The target is a bacterial bacteriocin-protection protein.

Target sequence: MSDTPQTTTPAPGSAPSAAASSPALPGGVVHELPADLAASLLADPPTAQLWRGLTPLGRNEFVCWVEDAKKPETRARRIRRTGEEMHEGKRRPCCWPGCKHRERTGR

Starting minibinder sequence: PFYAPKGWTLRQQMRFYMRAYRRAIRELRREAAAGSEEARRLLAEYERGYRIDRREFQRHIREEEAQ

This is the structural model for those sequences.
């Protein structure tokens, strides 16, 4: 481990991407994580950690919910709610009707 | 943006997402084999998530059919 000073490659995964990459957050199964949602999650480290703890599908549901908003104000609210719902213990958006089977109650 | 169309049955949703999972895992395996440590870490997460989410879908489907 210590024999080769690979400072020229100080982070084999360190050059992951552009400016928002230093604490890169994973996206969902089919949806990439949009920049505005990523910025909101990264602004609060405990929230970012909860995001990392979701399954790829759980993250996909939140991204899909956020992206489904038609008005900017609704999108901003869903971004804020994503963090709040995770802190409330939710693993998927509670009230998004697009995935009616995401809840155990079938509602 | 990719998401399941409204009105899909739970079986249709499971089929779609499990296929998407397998596609993502295949890509991550390629990137990990090419030396990406980030892909290697994500691959482990995806393989675990696949099992968790598949089991959750199967349980919900059984509960729905038992109604």
């Amino acid at each position: 481990m210590s024999d080769t000073p690979q400072t020229t490659t100080p982070a084999p995964g360190s050059a992951p991407s552009a400016a928002a990459s230093s604490p890169a957050l994973p996206g969902g199964v089919v949806h990439e994580l949009p920049a505005d949602l990523a910025a909101s999650l990264l602004a609060d480290p405990p929230t970012a950690q909860l995001w990392r703890g979701l399954t790829p599908l759980g993250r996909n549901e939140f991204v899909c919910w956020v992206e489904d908003a038609k008005k900017p104000e609704t999108r901003a609210r869903r971004i804020r709610r994503t963090g709040e719902e995770m802190h409330e213990g939710k693993r998927r958006p509670c009230c998004w009707p697009g995935c009616k089977h995401r809840e155990r109650t079938g509602r | 943006p990719f998401y399941a169309p409204k009105g899909w049955t739970l079986r249709q949703q499971m089929r779609f997402y499990m296929r998407a999972y397998r596609r993502a895992i295949r890509e991550l395996r390629r990137e990990a084999a090419a030396g990406s440590e980030e892909a290697r870490r994500l691959l482990a997460e995806y393989e675990r998530g696949y099992r968790i989410d598949r089991r959750e879908f199967q349980r919900h489907i059984r509960e729905e059919e038992a109604q």

All structures and binding outcomes described here were computed rather than measured.

The mutation F2V was predicted to make the binder less potent than the incumbent, the best design so far, which at this point was the starting sequence. Phe2, in the binder's N-terminal loop, had only grazed the target's His31. Valine made no lasting contact, the binder shifted, and its neighboring Tyr3 left target Cys64. The phenyl ring may have helped position the loop.

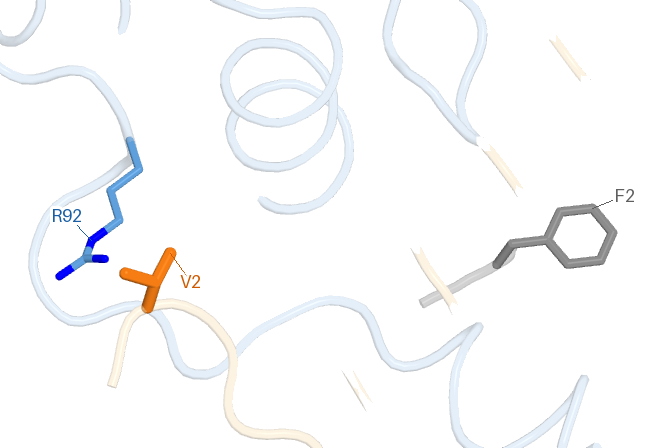
F2V near target Arg92, with the old binder overlaid on the new pose; the old side chain is gray, the new one orange and target residues blue. Dashes in these pictures mark polar contacts in a single prediction; the text counts only contacts that most of the models share.

With Y46H introduced, predicted affinity fell sharply. Tyr46, in the binder's second helix, had hydrogen-bonded to the backbone of target Gly28 and rested against Val29 and Pro56. Histidine kept only the Pro56 contact, probably because its smaller ring could not reach as far. The binder moved, and a new salt bridge from its Glu56 to target Arg91 accompanied the loss of packing between its Phe57 and target Leu57.

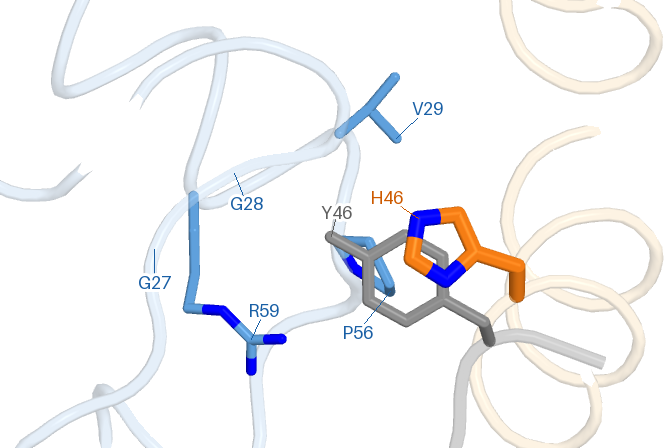
Y46H beside target Gly28, Val29 and Pro56.

Q13M appeared beneficial to predicted binding. Gln13, in the binder's first helix, had no consistent partner, whereas methionine lay against target Pro97. Binder Tyr21 also gained a hydrogen bond to the backbone of target Leu57. A flexible nonpolar chain plausibly suited the proline ring better than an amide did. This variant became the incumbent.

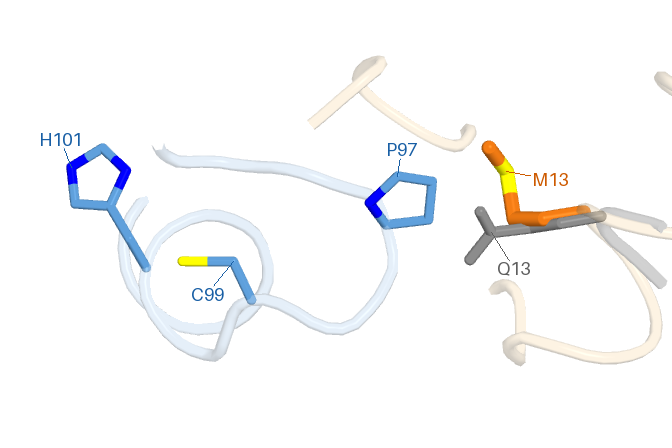
Q13M near target Pro97, Cys99 and His101.

Variant Y17M had lower computed affinity than the new incumbent. Tyr17, in the first helix, had spanned the target's Val30 and Leu57, but methionine reached only Leu57. The binder shifted and its Tyr21 lost the backbone hydrogen bond. The broad ring seemed to cover this nonpolar patch better than a slender chain.

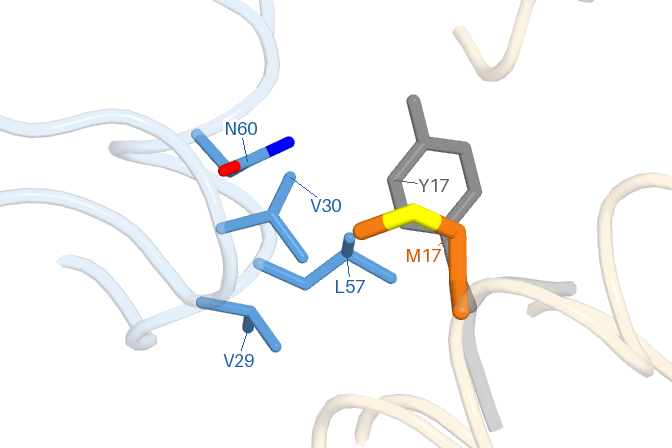
Y17M among target Val29, Val30, Leu57 and Asn60.

For Y3R, the predicted binding outlook was negative. Tyr3, in the binder's loop, had leaned on target Cys64 and Arg102, while arginine merely brushed Pro97 and Gly98. In the altered arrangement, binder Tyr21 let go of target Leu57, and binder Tyr46 of target Val29. Removing the ring apparently unsettled contacts well beyond the loop.

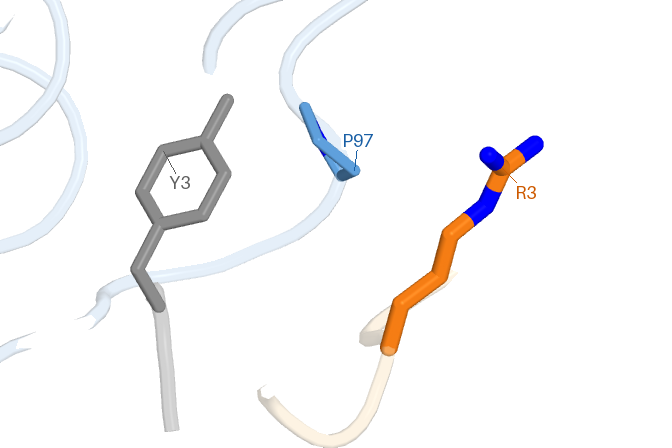
Y3R near target Pro97, with the old binder overlaid on the new pose.

As a result of P1M, predicted affinity was lost. The binder's N-terminal proline had nestled against target Cys95 and Trp96, whereas methionine only skimmed Glu61 and Arg92. The binder moved, and its His60 also left Trp96. Proline rings often stack well on tryptophan, which may explain why a flexible chain was a poor substitute.

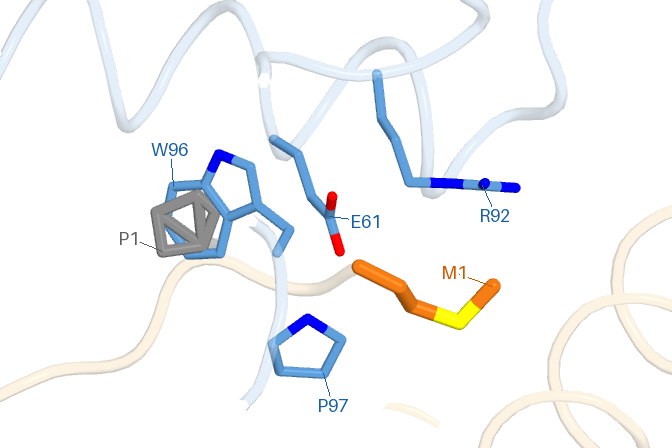
P1M near target Glu61, Arg92, Trp96 and Pro97, with the old binder overlaid on the new pose.

L10N was expected to render the binder less potent. Leu10, in the first helix, had touched target Pro97, but asparagine found no stable partner. The binder shifted, and its Tyr21 again lost the backbone hydrogen bond. As at position 13, the surface around Pro97 seemed to prefer a nonpolar side chain to an amide.

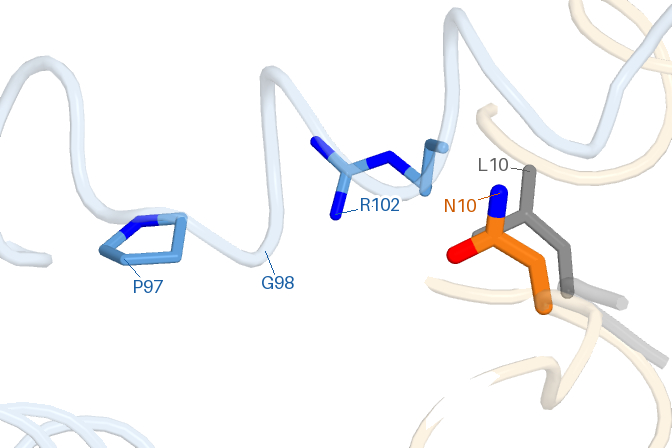
L10N near target Pro97, Gly98 and Arg102.

With Y3D introduced, modelled affinity dropped steeply. Aspartate formed a hydrogen bond to target His31 but gave up the loop tyrosine's packing on Cys64 and Arg102. As the binder resettled, its Tyr17 left target Val30 and its His60 left target Trp96. Neither charge had replaced Tyr3 successfully, suggesting that the aromatic surface mattered.

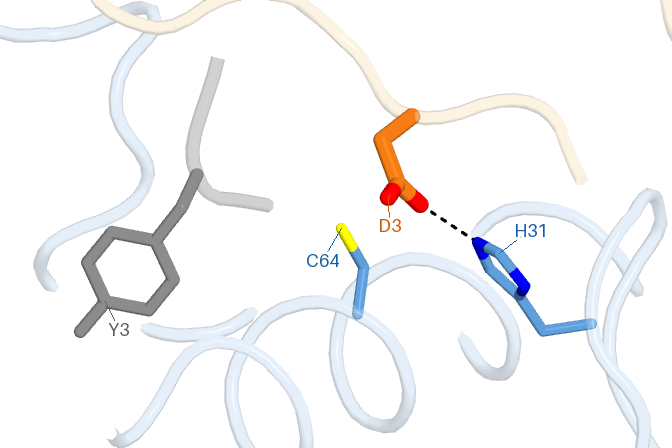
Y3D near target His31 and Cys64, with the old binder overlaid on the new pose.

A4W appeared detrimental to predicted binding. Ala4, in the binder's loop, had scarcely reached target Arg102. Tryptophan packed against target Trp96 and Cys99, and binder Tyr17 gained a hydrogen bond to target Asn60. However, the binder's Tyr3, Tyr46 and His60 parted from target Cys64, Val29 and Trp96, respectively. The bulky ring seemed to gain its contacts by displacing established ones.

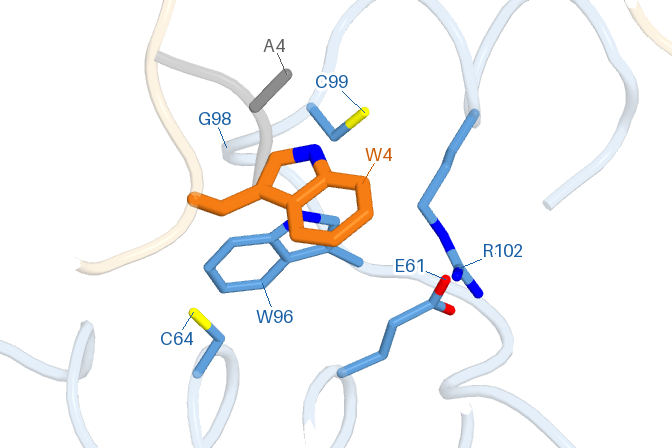
A4W near target Cys64, Trp96, Cys99 and Arg102.

Variant F2K showed lower predicted affinity than the incumbent, in which the loop's Phe2 lay against target Glu61. Lysine formed no salt bridge with that glutamate, making only a backbone hydrogen bond with target His31. The binder shifted and its Tyr21 lost the hydrogen bond to target Leu57. Positive charge apparently could not stand in for the ring.

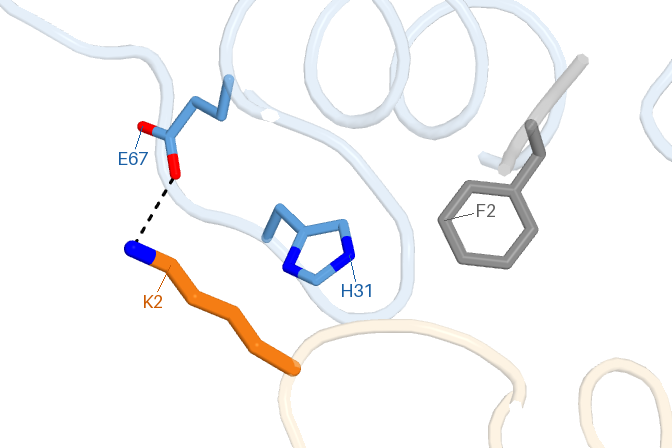
F2K near target His31 and Glu67, with the old binder overlaid on the new pose.

For A4L, the computed binding outlook was positive. Leucine gave up alanine's faint contact with target Arg102 and made no persistent one of its own. Instead, the binder settled differently: its Tyr3 hydrogen-bonded to target Asp68 and packed against Pro93, while its Met13 met target Glu61. The benefit was probably indirect, with leucine favoring a loop arrangement that the larger tryptophan had not. This variant became the incumbent, carrying Q13M forward with it.

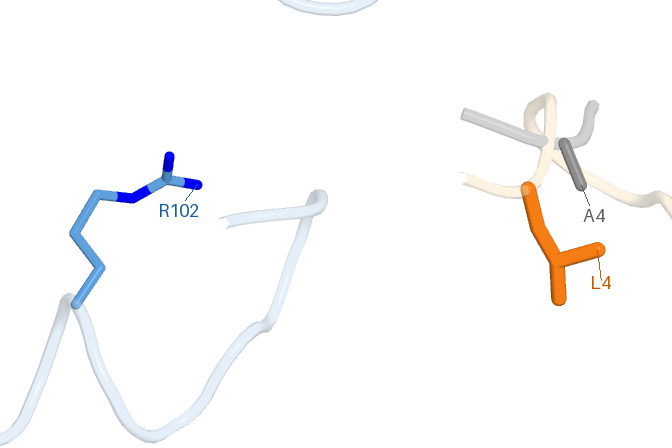
A4L near target Arg102.

As a result of F2D, much predicted affinity was lost. In the rearranged loop, Phe2 had rested on target Leu57 and Arg92, but aspartate engaged neither, despite the arginine's opposite charge. The binder moved, bringing its Phe57 onto target Trp96 while its Tyr3 lost Glu61 and Trp65. Like valine and lysine, aspartate lacked the ring that seemed to steady this loop.

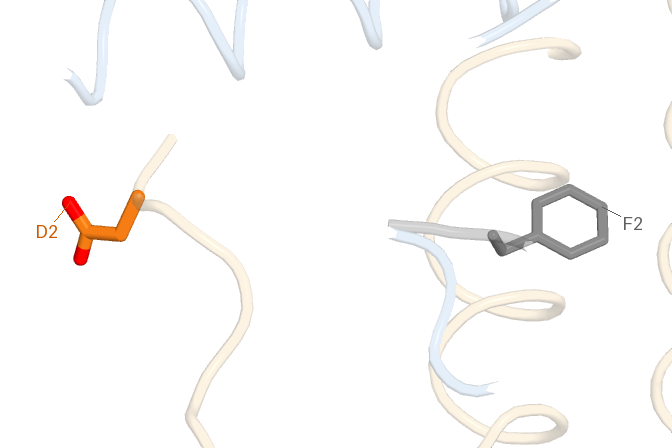
F2D, with the old binder overlaid on the new pose and no target residue close enough to be drawn.

E45Q was predicted to leave the binder far less potent. Glu45, in the second helix, had formed a salt bridge with target Arg59 and lain against Pro56. Glutamine hydrogen-bonded to Arg59 and the backbone of Arg52, but the binder shifted, its Tyr3 losing packing on target Asp68 and its Met13 on Glu61. Because the two side chains are similar in size, the missing charge was the likely cause.

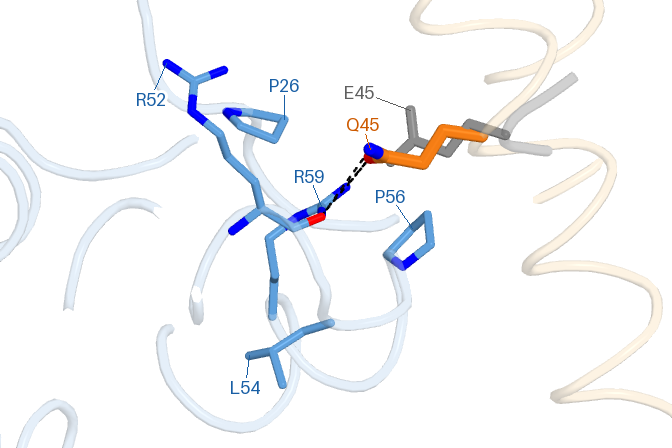
E45Q beside target Arg52, Pro56 and Arg59.

With P1V introduced, computed affinity fell markedly. The terminal proline had sat against target Trp96, and valine held no contact in its place. The binder was displaced, and its Tyr3 came away from target Glu61 and Cys64. Together with P1M, this suggested that the position needed proline's rigid ring, and that nonpolar character alone was insufficient.

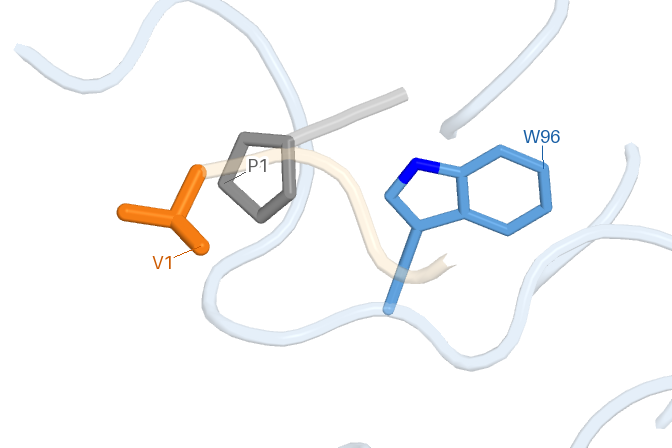
P1V near target Trp96.

D53N appeared strongly detrimental to predicted binding. Asparagine preserved this second-helix residue's hydrogen bond to target Thr55 and its packing on Thr55 and Leu57, but lost the salt bridge to Arg92. The binder moved, and although its Tyr17 reached target Val29, its Tyr3 lost hydrogen bonds to Glu61 and Asp68. Here too, a neutral amide seemed unable to do the work of a carboxylate.

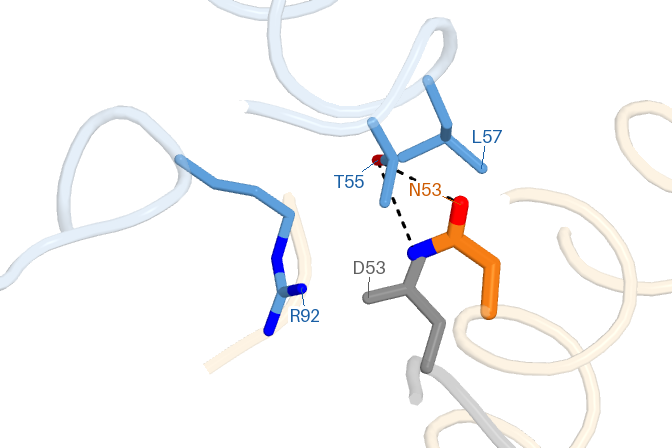
D53N beside target Thr55, Leu57 and Arg92.

Variant Y17Q had much lower modelled affinity than the incumbent, whose first-helix Tyr17 covered target Val30 and Leu57 and hydrogen-bonded to Asn60. Glutamine retained Leu57 and hydrogen-bonded to Glu61 instead. The binder shifted, its Phe16 meeting target Arg102 as its Tyr3 lost Glu61 and Cys64. Like methionine, glutamine probably lacked the breadth to bridge the nonpolar patch.

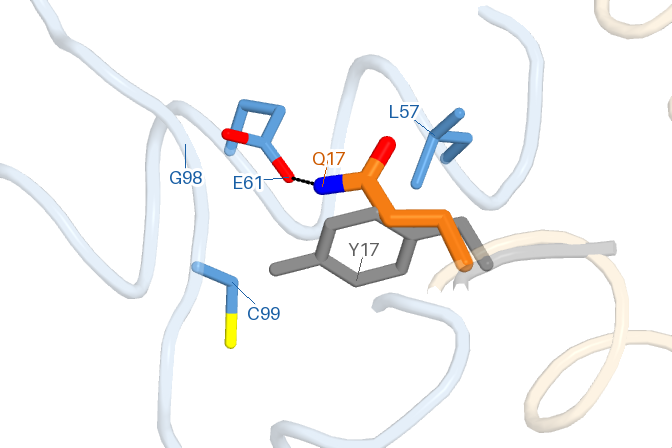
Y17Q near target Leu57 and Glu61, with the old binder overlaid on the new pose.

For F16K, the predicted binding outlook was strongly negative. Phe16, in the first helix, had only grazed target Val30, and lysine made no lasting contact. In the changed arrangement, binder Glu56 formed a salt bridge with target Arg92, but binder Tyr3 lost target Glu61 and Pro93. Phe16's slight contact did not explain so large an effect; the ring may have supported the binder's own structure.

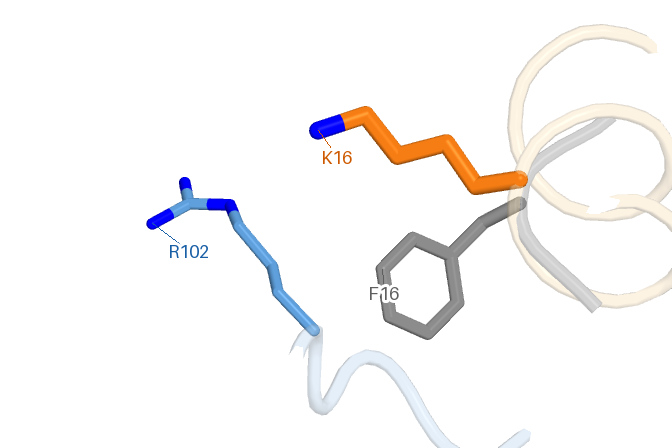
F16K near target Arg102.

The best design overall combined Q13M and A4L. It was predicted to bind far better than the starting design, and its interface was modelled with confidence.

Final sequence: PFYLPKGWTLRQMMRFYMRAYRRAIRELRREAAAGSEEARRLLAEYERGYRIDRREFQRHIREEEAQ

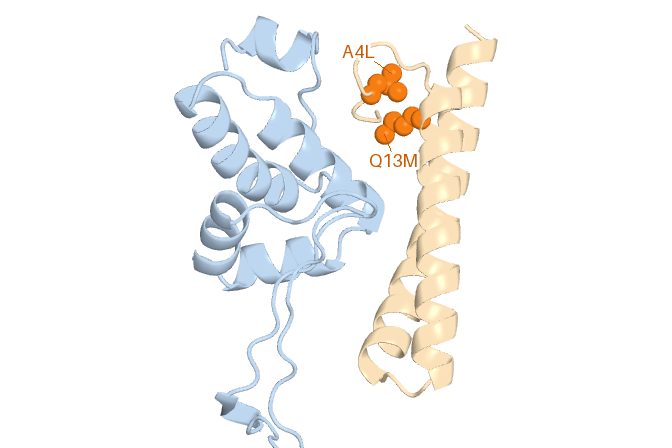
The final complex, with the target pale blue, the binder pale orange and the side chains that differ from the start as orange spheres.

The predictions favored a binder that covered the target's Val29, Val30, Pro56 and Leu57 with aromatic rings. Binder Tyr17, Tyr21 and Tyr46 combined that packing with hydrogen bonds to target Asn60 and the backbones of Leu57 and Gly28, respectively. Binder Ile52 and Phe57 added packing on target Thr55 and Leu57, although they, like Tyr21, were never mutated. Acidic side chains were preferred at binder positions 45 and 53, opposite target Arg59 and Arg92.

In the binder's N-terminal loop, the predictions favored Pro1 against target Trp96, Phe2 against Leu57 and Arg92, and Tyr3 along the helix bearing Glu61, Cys64, Trp65 and Asp68. Leucine suited position 4, and the first helix did best with nonpolar Leu10, Met13 and Phe16. The predictions argued against neutralizing either acid, replacing the tested rings with smaller or charged side chains, and placing tryptophan at position 4. A new contact was of little predicted value when it came at the expense of those already holding the binder in place.